# Side-chain requirements of a nanobody against a YceI family protein

The target is a YceI family protein from Streptosporangiaceae.

Target sequence: MDDYLIDPGRSTIRFRTRALFGLLPVRGTFMIGRGTISVRDPLEDSSVVVQIPAGTFTSGLRMRDRHVRAADFLDVHSHPTMSFRGRLPEQGQAPTALHGHLTVREVGRPLSLALLSVTSTDTLLTADATATIDRYAFGLTKGRCMAARHLKIAIQIVATRNT

Starting nanobody, numbered sequentially along the chain: QVQLQESGGGLVQAGGSLRLSCAASGSVSDLYLMGWYRQAPGKEREFVATITDDGSTNYADSVKGRFTISRDNAKNTVYLQMNSLKPEDTAVYYCAVVGLRRGGRLTFNLYWGQGTQVTVSS

Predicted structure:
């Protein structure tokens, strides 16, 4: 079995939302801490496991970053790691989505990623994916003027395996 | 790399028929699955039909009995015969192709076409 290891330095998780009730676009990032991509035959046995340090959040505004990390939001001191695990759809459909579970602050919820591209070779896999996250489903209900309820996520992955 | 060329879209009256084609070229030796997805304005892209290299087919419930998917492996082309078209079938139809190389290390690629417009008038 040949697993790809996600390269945190070349991979990104970008989010965008709107503040001030839709008037101000907001962008930010998380870094991936580590992750493994398993490609199998049949494809529905393929899986992804990712850990995301919550404290890697940055948006370019220190006050926003501080609020997002604070105890009444992500609470990174008590919950330093978010996690995602996912699988490709069952046989008979193109793997255009990755169906999984995201855990934030010990709250786990289903999350599907739309796969915009996957390119792989014997040693390298790259992928682009998107998702929409309802932060209220994780109990993150404060700060509506700082961020909309629904967050748009764009993910770029670079992963490698030994030759 | 695989390049996809879609054709066959257009304007048709309700109850009519269209046949979409998608020809794959380039590195086409590992084409596992070919299929069609569609996206109506303001909606997310949705599954329509797929066909695997062994001929197995899968259809969305909304198109069963009206649409037929087929492929010609010698031409690396997938077809979608769309009969009894309804206005709600109006969308951009995208070809999707999955490469899965099994010789040596297992690799997986997903390719999308540029889309072809299908408009069904009432």
């Amino acid at each position: 079995m040949d697993d790809y290891l996600i390269d945190p330095g070349r991979s990104t998780i970008r989010f965008r939302t709107r503040a001030l009730f839709g008037l101000l676009p907001v962008r930010g990032t998380f870094m991936i801490g580590r992750g493994t991509i398993s490609v199998r035959d049949p494809l529905e046995d393929s899986s992804v496991v990712v850990q995301i340090p919550a404290g890697t959040f940055t948006s370019g505004l220190r006050m926003r970053d501080r609020h997002v990390r604070a105890a009444d939001f992500l609470d990174v001191h008590s919950h330093p790691t978010m996690s995602f695990r996912g699988r490709l759809p069952e046989q008979g459909q193109a793997p255009t989505a990755l169906h999984g579970h995201l855990t934030v602050r010990e709250v786990g919820r289903p999350l599907s990623l739309a796969l915009l591209s996957v390119t792989s070779t014997d040693t390298l896999l790259t992928a682009d994916a998107t998702a929409t996250i309802d932060r209220y489903a994780f109990g993150l209900t404060k700060g509506r003027c700082m961020a909309a309820r629904h967050l748009k996520i764009a993910i770029q992955i670079v992963a490698t395996r030994n030759t | 790399q695989v390049q996809l060329q879609e054709s066959g879209g257009g304007l048709v009256q309700a109850g009519g028929s269209l046949r979409l084609s998608c020809a794959a070229s380039g590195s086409v030796s590992d084409l596992y699955l070919m299929g069609w997805y569609r996206q109506a304005p303001g909606k997310e892209r949705e599954f329509v039909a797929t066909i695997t290299d062994d001929g197995s087919t899968n259809y969305a419930d909304s198109v069963k009995g009206r649409f037929t998917i087929s492929r010609d492996n010698a031409k690396n082309t997938v077809y979608l015969q769309m009969n009894s078209l309804k206005p709600e079938d109006t969308a951009v139809y995208y070809c999707a192709v999955v490469g899965l190389r099994r010789g040596g290390r297992l690799t997986f690629n997903l390719y999308w076409g540029q889309g072809t417009q299908v408009t069904v008038s009432s």

All structures here are computed, and the effects on binding are estimates drawn from them, untested by experiment.

## The CDR1 contacts

The first design makes the edit L33T in the binder's CDR1, and predicted affinity is essentially unchanged. Threonine rests against target Ala94 just as leucine does, so a smaller, more polar side chain appears adequate in this setting. The starting sequence remains the current lead.

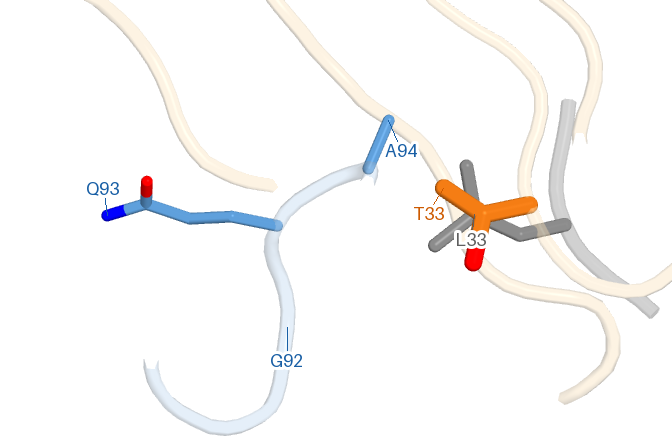
The L33T edit beside target Gly92, Gln93 and Ala94, with the old side chain in gray, the new one in orange and target residues in blue. Dashes in these pictures mark polar contacts in a single prediction; the text follows the consensus of the predictions, so the two can differ.

With Y32S at the neighboring position, the design is level with the current lead by the score. The tyrosine ring lies against target Leu43, a helical residue, whereas serine finds no lasting partner. This hydrophobic contact therefore seems to contribute little. The edit is not kept.

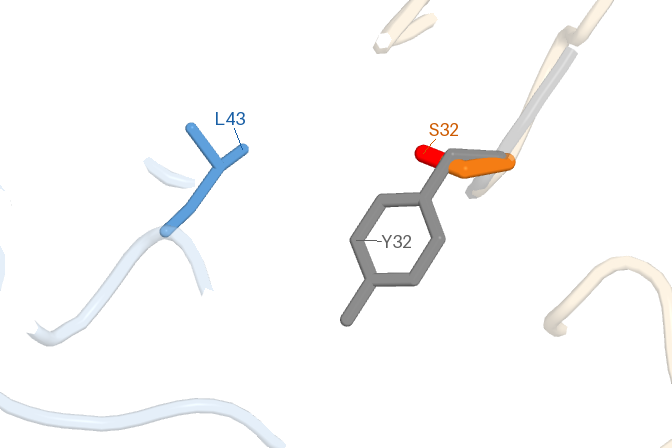
The Y32S edit, shown with target Leu43.

## CDR3 along the target strand

The CDR3 edit N109P is expected to give a much weaker binder. Asn109 of the binder hydrogen-bonds to the backbone of Ser120 in a target strand, and with proline the complex cannot be modeled reliably. Proline removes the polar side chain and restricts the backbone, and either effect could disturb the fit along the strand.

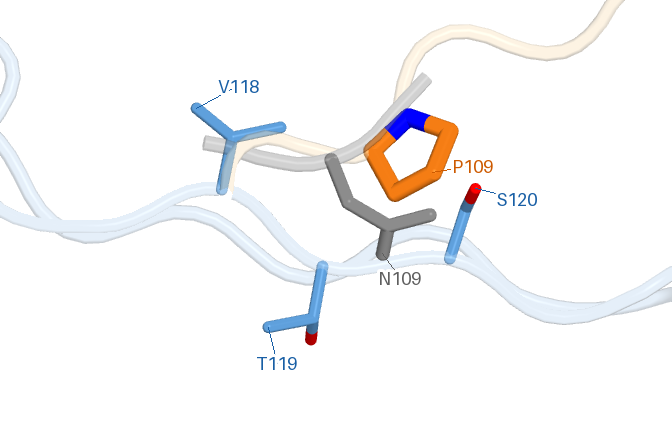
The N109P edit alongside target Val118, Thr119 and Ser120.

Predicted affinity is lower with R105G, earlier in the same loop. The arginine forms a salt bridge with target Asp2, hydrogen-bonds to the backbone of Asp122 and Asn162, and lies against Asp122, Arg161 and Thr163. Glycine only grazes Asp2 and Arg161. Removing a positive charge near target Arg161 apparently does not repay the lost contacts, and glycine may also loosen the loop.

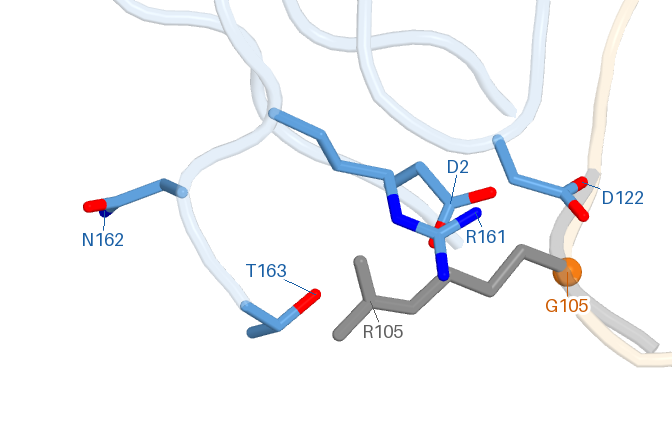
The R105G edit among target Asp2, Asp122, Arg161, Asn162 and Thr163.

The design carrying L110V is inferior by the score. Both residues make a main-chain hydrogen bond with target Val118, but leucine also reaches across to Leu115 and Val118, while valine meets Pro95 instead. The shorter side chain probably covers this hydrophobic patch less well, although binder Tyr32 and Leu100 also lose touch with target Leu43.

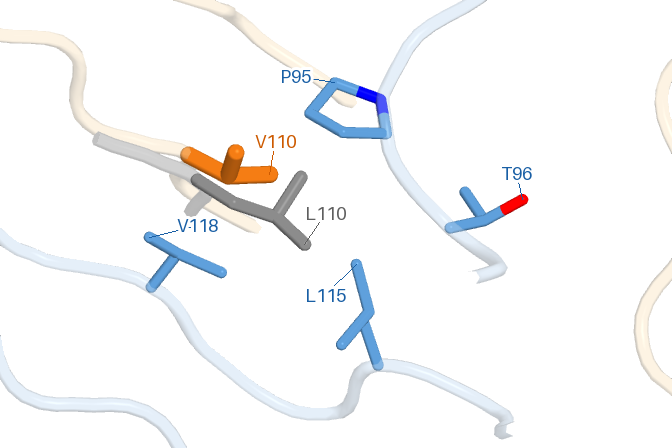
The L110V edit with target Pro95, Thr96, Leu115 and Val118.

T107E, also in CDR3, lowers predicted affinity. Threonine sits against target Ser120 and Thr121; glutamate keeps only the latter contact and adds a hydrogen bond to the backbone of Asp122. A negative charge close to that aspartate may cost more than the new bond supplies. Binder Arg105 also loses its hydrogen bond to target Asn162.

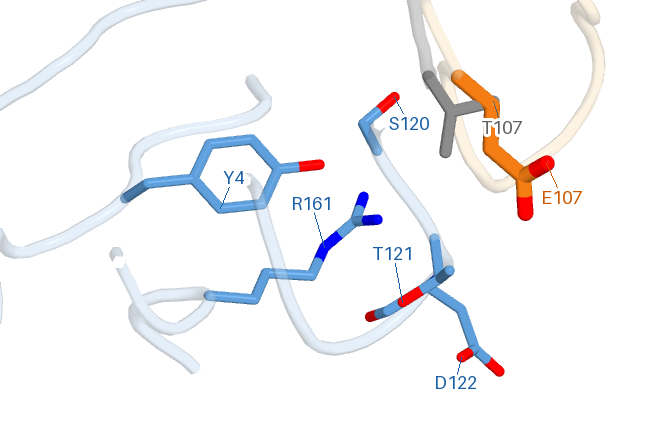
The T107E edit near target Ser120, Thr121 and Asp122.

## Nonpolar contacts across the three CDRs

Back in CDR1, L33S leaves predicted affinity about where it was. Serine gives up the contact with target Ala94, while binder Phe108 gains contacts with target Val39 and Leu88. Either the Ala94 contact matters little in this background or those gains offset its loss. The starting sequence is still the current lead.

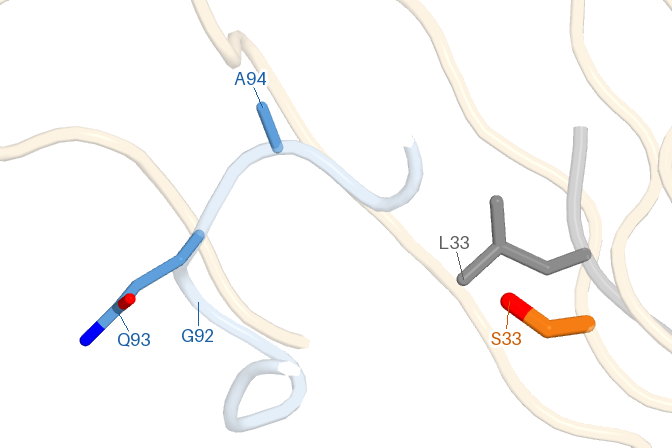
The L33S edit beside target Gly92, Gln93 and Ala94.

The L110P design is far inferior by the score. Leucine contacts target Leu115 and Val118 and pairs its backbone with that of Val118, whereas the proline variant has no dependable placement on the target. Proline lacks an amide hydrogen and suits extended strands poorly, so it plausibly breaks the pairing that valine preserves.

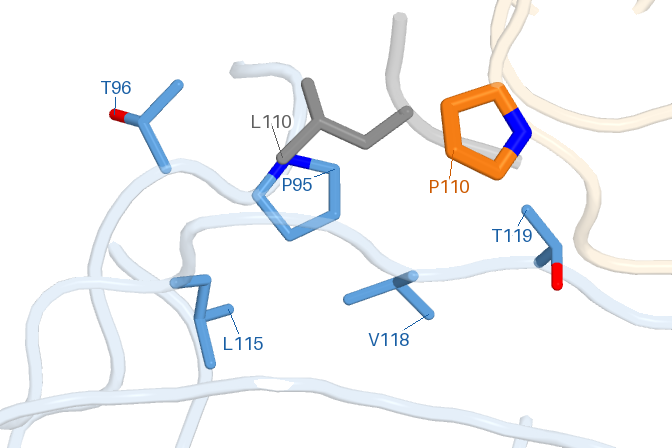
The L110P edit with target Pro95, Leu115, Val118 and Thr119.

With L106I in CDR3, the design is expected to be a stronger binder, and it becomes the current lead. Isoleucine touches the same target residues, Val39, Arg40 and Asp41, and keeps the hydrogen bond from its backbone to Arg161. These contacts do not explain the gain. Beta branching may favor an extended loop, and elsewhere binder Leu110 and Trp112 now reach target Thr96 and Leu116, respectively.

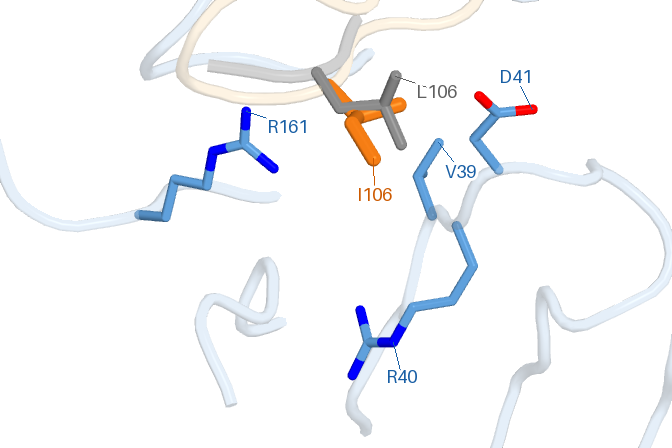
The L106I edit against target Val39, Arg40, Asp41 and Arg161.

## The target loop around Ala94

Adding T50L in CDR2 raises predicted affinity, so the current lead now carries both L106I and T50L. Threonine hydrogen-bonds to the backbone of target Gly92 and touches Gln93, while leucine lies across Gln93 and Ala94. Nonpolar coverage of this loop seems to outweigh the loss of both that bond and one from binder Tyr37 to the Ala94 backbone.

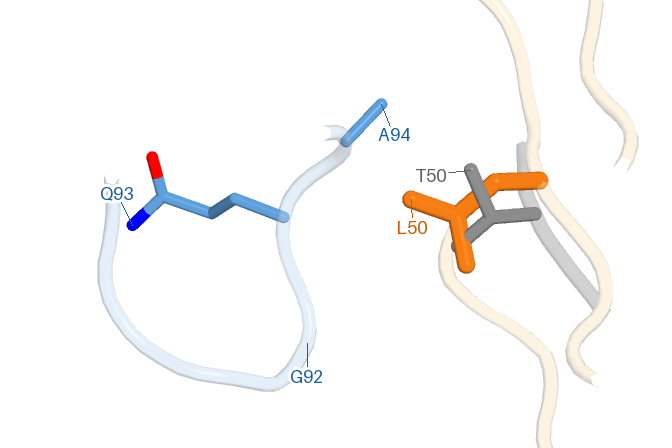
The T50L edit facing target Gly92, Gln93 and Ala94.

On this background, the CDR1 edit L33F is expected to give a weaker binder. Phenylalanine keeps leucine's contact with target Ala94 and extends to Pro95, so the contacts alone do not account for the decline. One possibility is that the rigid ring fits awkwardly against a loop already covered by binder Leu50.

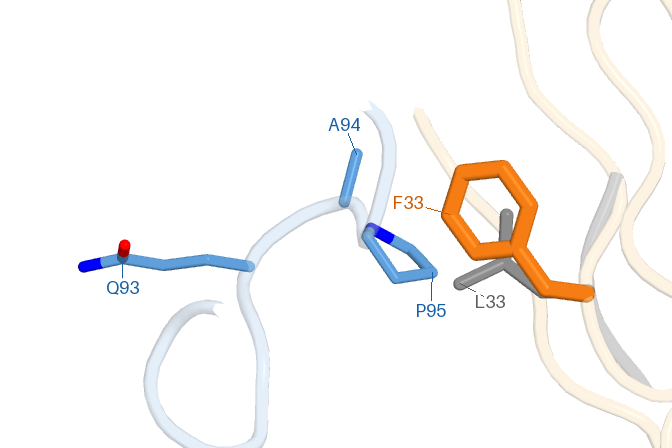
The L33F edit beside target Gln93, Ala94 and Pro95.

When L33T is applied to the current lead, predicted affinity is much lower. Threonine now fails to hold target Ala94, and binder Trp112 loses contact with target Leu116. The same edit is neutral in the starting sequence, so its effect appears to depend on context. Binder Leu50, which shares Ala94, is a plausible cause, but no design separates its influence here from that of Ile106.

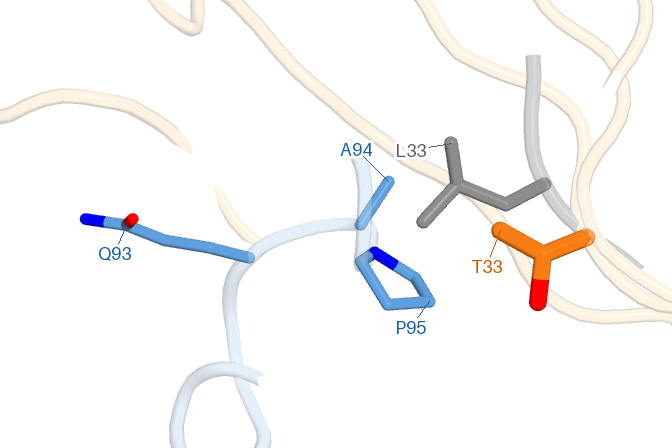
The L33T edit with target Gln93, Ala94 and Pro95.

## The hydrophobic face of CDR3

L110K yields a design far inferior to the current lead by the score. Leucine here rests against target Thr96, Leu115 and Val118, and with lysine no trustworthy bound arrangement emerges. The likely difficulty is placing a charged amine on a largely nonpolar patch, where none of these partners can neutralize it.

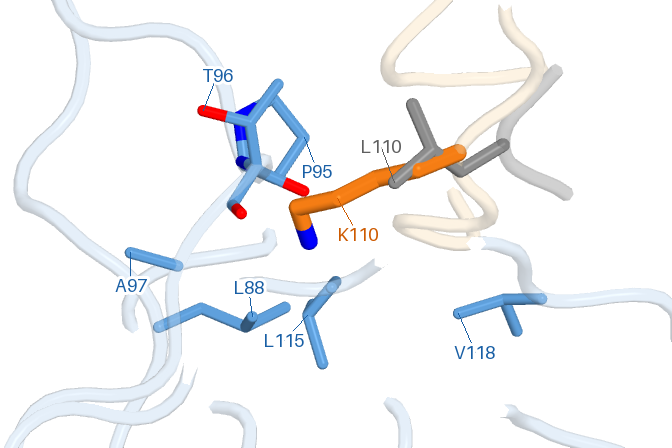
The L110K variant laid onto the earlier design's pose, with target Leu88, Pro95, Thr96, Leu115 and Val118.

Predicted affinity falls sharply with F108K. The phenylalanine ring gathers target Leu43, Leu88, Pro95 and Val118 into one hydrophobic cluster, and its backbone hydrogen-bonds to Ser120. Lysine makes no persistent contact, and the nanobody docks differently. This suggests that the ring anchors the binding mode, a role a flexible, charged chain is poorly suited to fill.

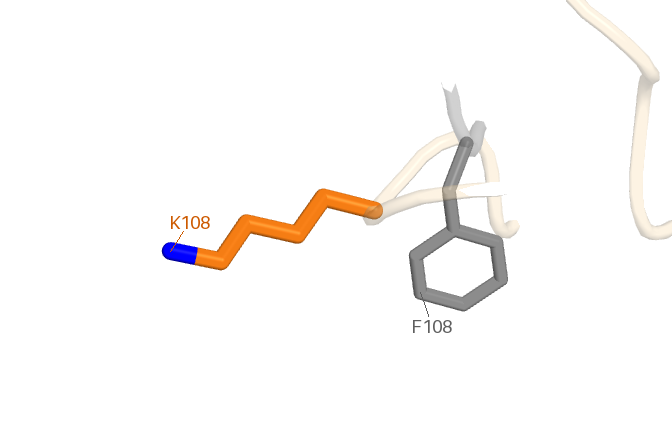
The F108K edit, with the old binder laid onto the variant's pose and no target residue near enough to be drawn.

## The base and polar rim of CDR3

A96P, at the base of CDR3, is superior by the score and joins the current lead. Alanine has no regular contact with the target, and proline only brushes target Thr96, so direct contact explains little. Proline may instead restrain the start of the loop in a useful conformation, in contrast to its effect at binder positions 109 and 110, which run along the target strand.

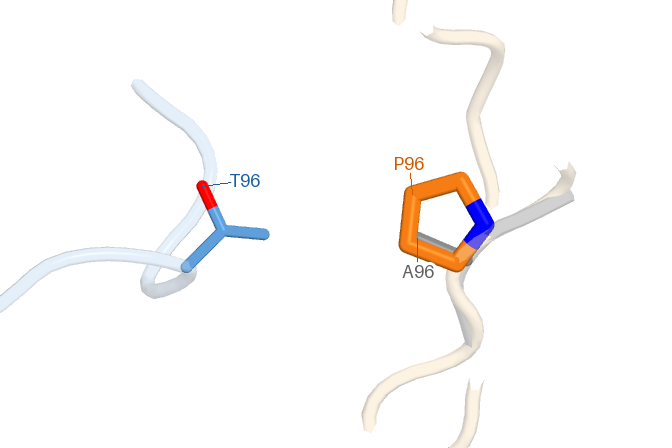
The binder's A96P edit, shown with target Thr96.

The R105K design has about the same predicted affinity as the current lead and is not carried forward. Lysine still lies against target Asp122 and Arg161 but lacks the Asp2 salt bridge and both hydrogen bonds to the target backbone. Read beside R105G, this implies that a long side chain filling the site matters more than those particular bonds, though reduced repulsion from Arg161 may compensate for their loss.

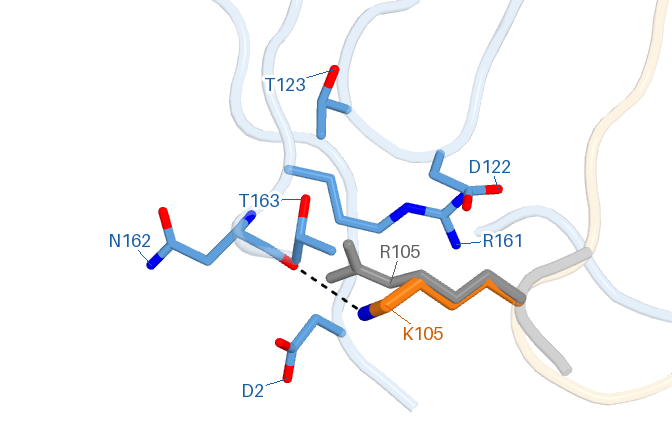
The R105K edit among target Asp2, Asp122, Arg161 and Asn162.

## The interface as a whole

The best design combines T50L, A96P and L106I. It is expected to be a much stronger binder than the starting nanobody, and its interface is modeled with confidence.

Final sequence: QVQLQESGGGLVQAGGSLRLSCAASGSVSDLYLMGWYRQAPGKEREFVALITDDGSTNYADSVKGRFTISRDNAKNTVYLQMNSLKPEDTAVYYCPVVGLRRGGRITFNLYWGQGTQVTVSS

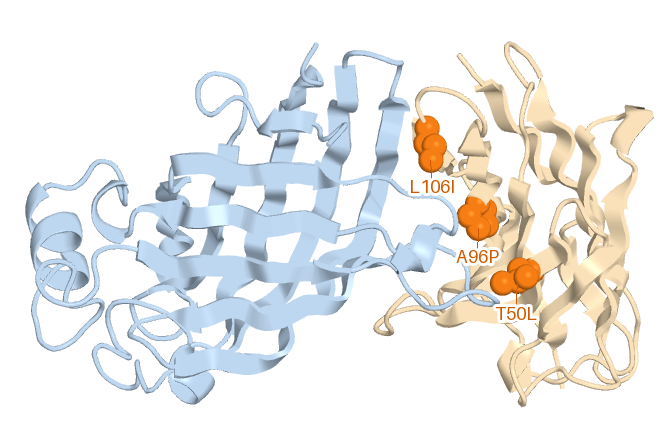
The final complex, with the target in pale blue, the binder in pale orange and the side chains that differ from the start as orange spheres.

The predictions favor a binder whose CDR3 hydrogen-bonds along target Val118 to Ser120 and covers the adjoining nonpolar surface. Binder Phe108 and Leu110 appear to carry this interface, the first with a large hydrophobic ring and the second with an aliphatic chain longer than valine. Isoleucine is preferred to leucine at position 106, and proline to alanine at 96. Position 105 accepts either long basic residue.

Against the target loop around Ala94, the predictions favor leucine at binder positions 50 and 33. Small polar residues at 33 are tolerated in the starting sequence, but once Leu50 and Ile106 are present, neither threonine nor phenylalanine matches leucine. Binder Tyr32 seems dispensable, at least in the starting background. The changes to avoid, by these estimates, are lysine at 108 or 110, proline at 109 or 110, valine at 110, glutamate at 107 and glycine at 105.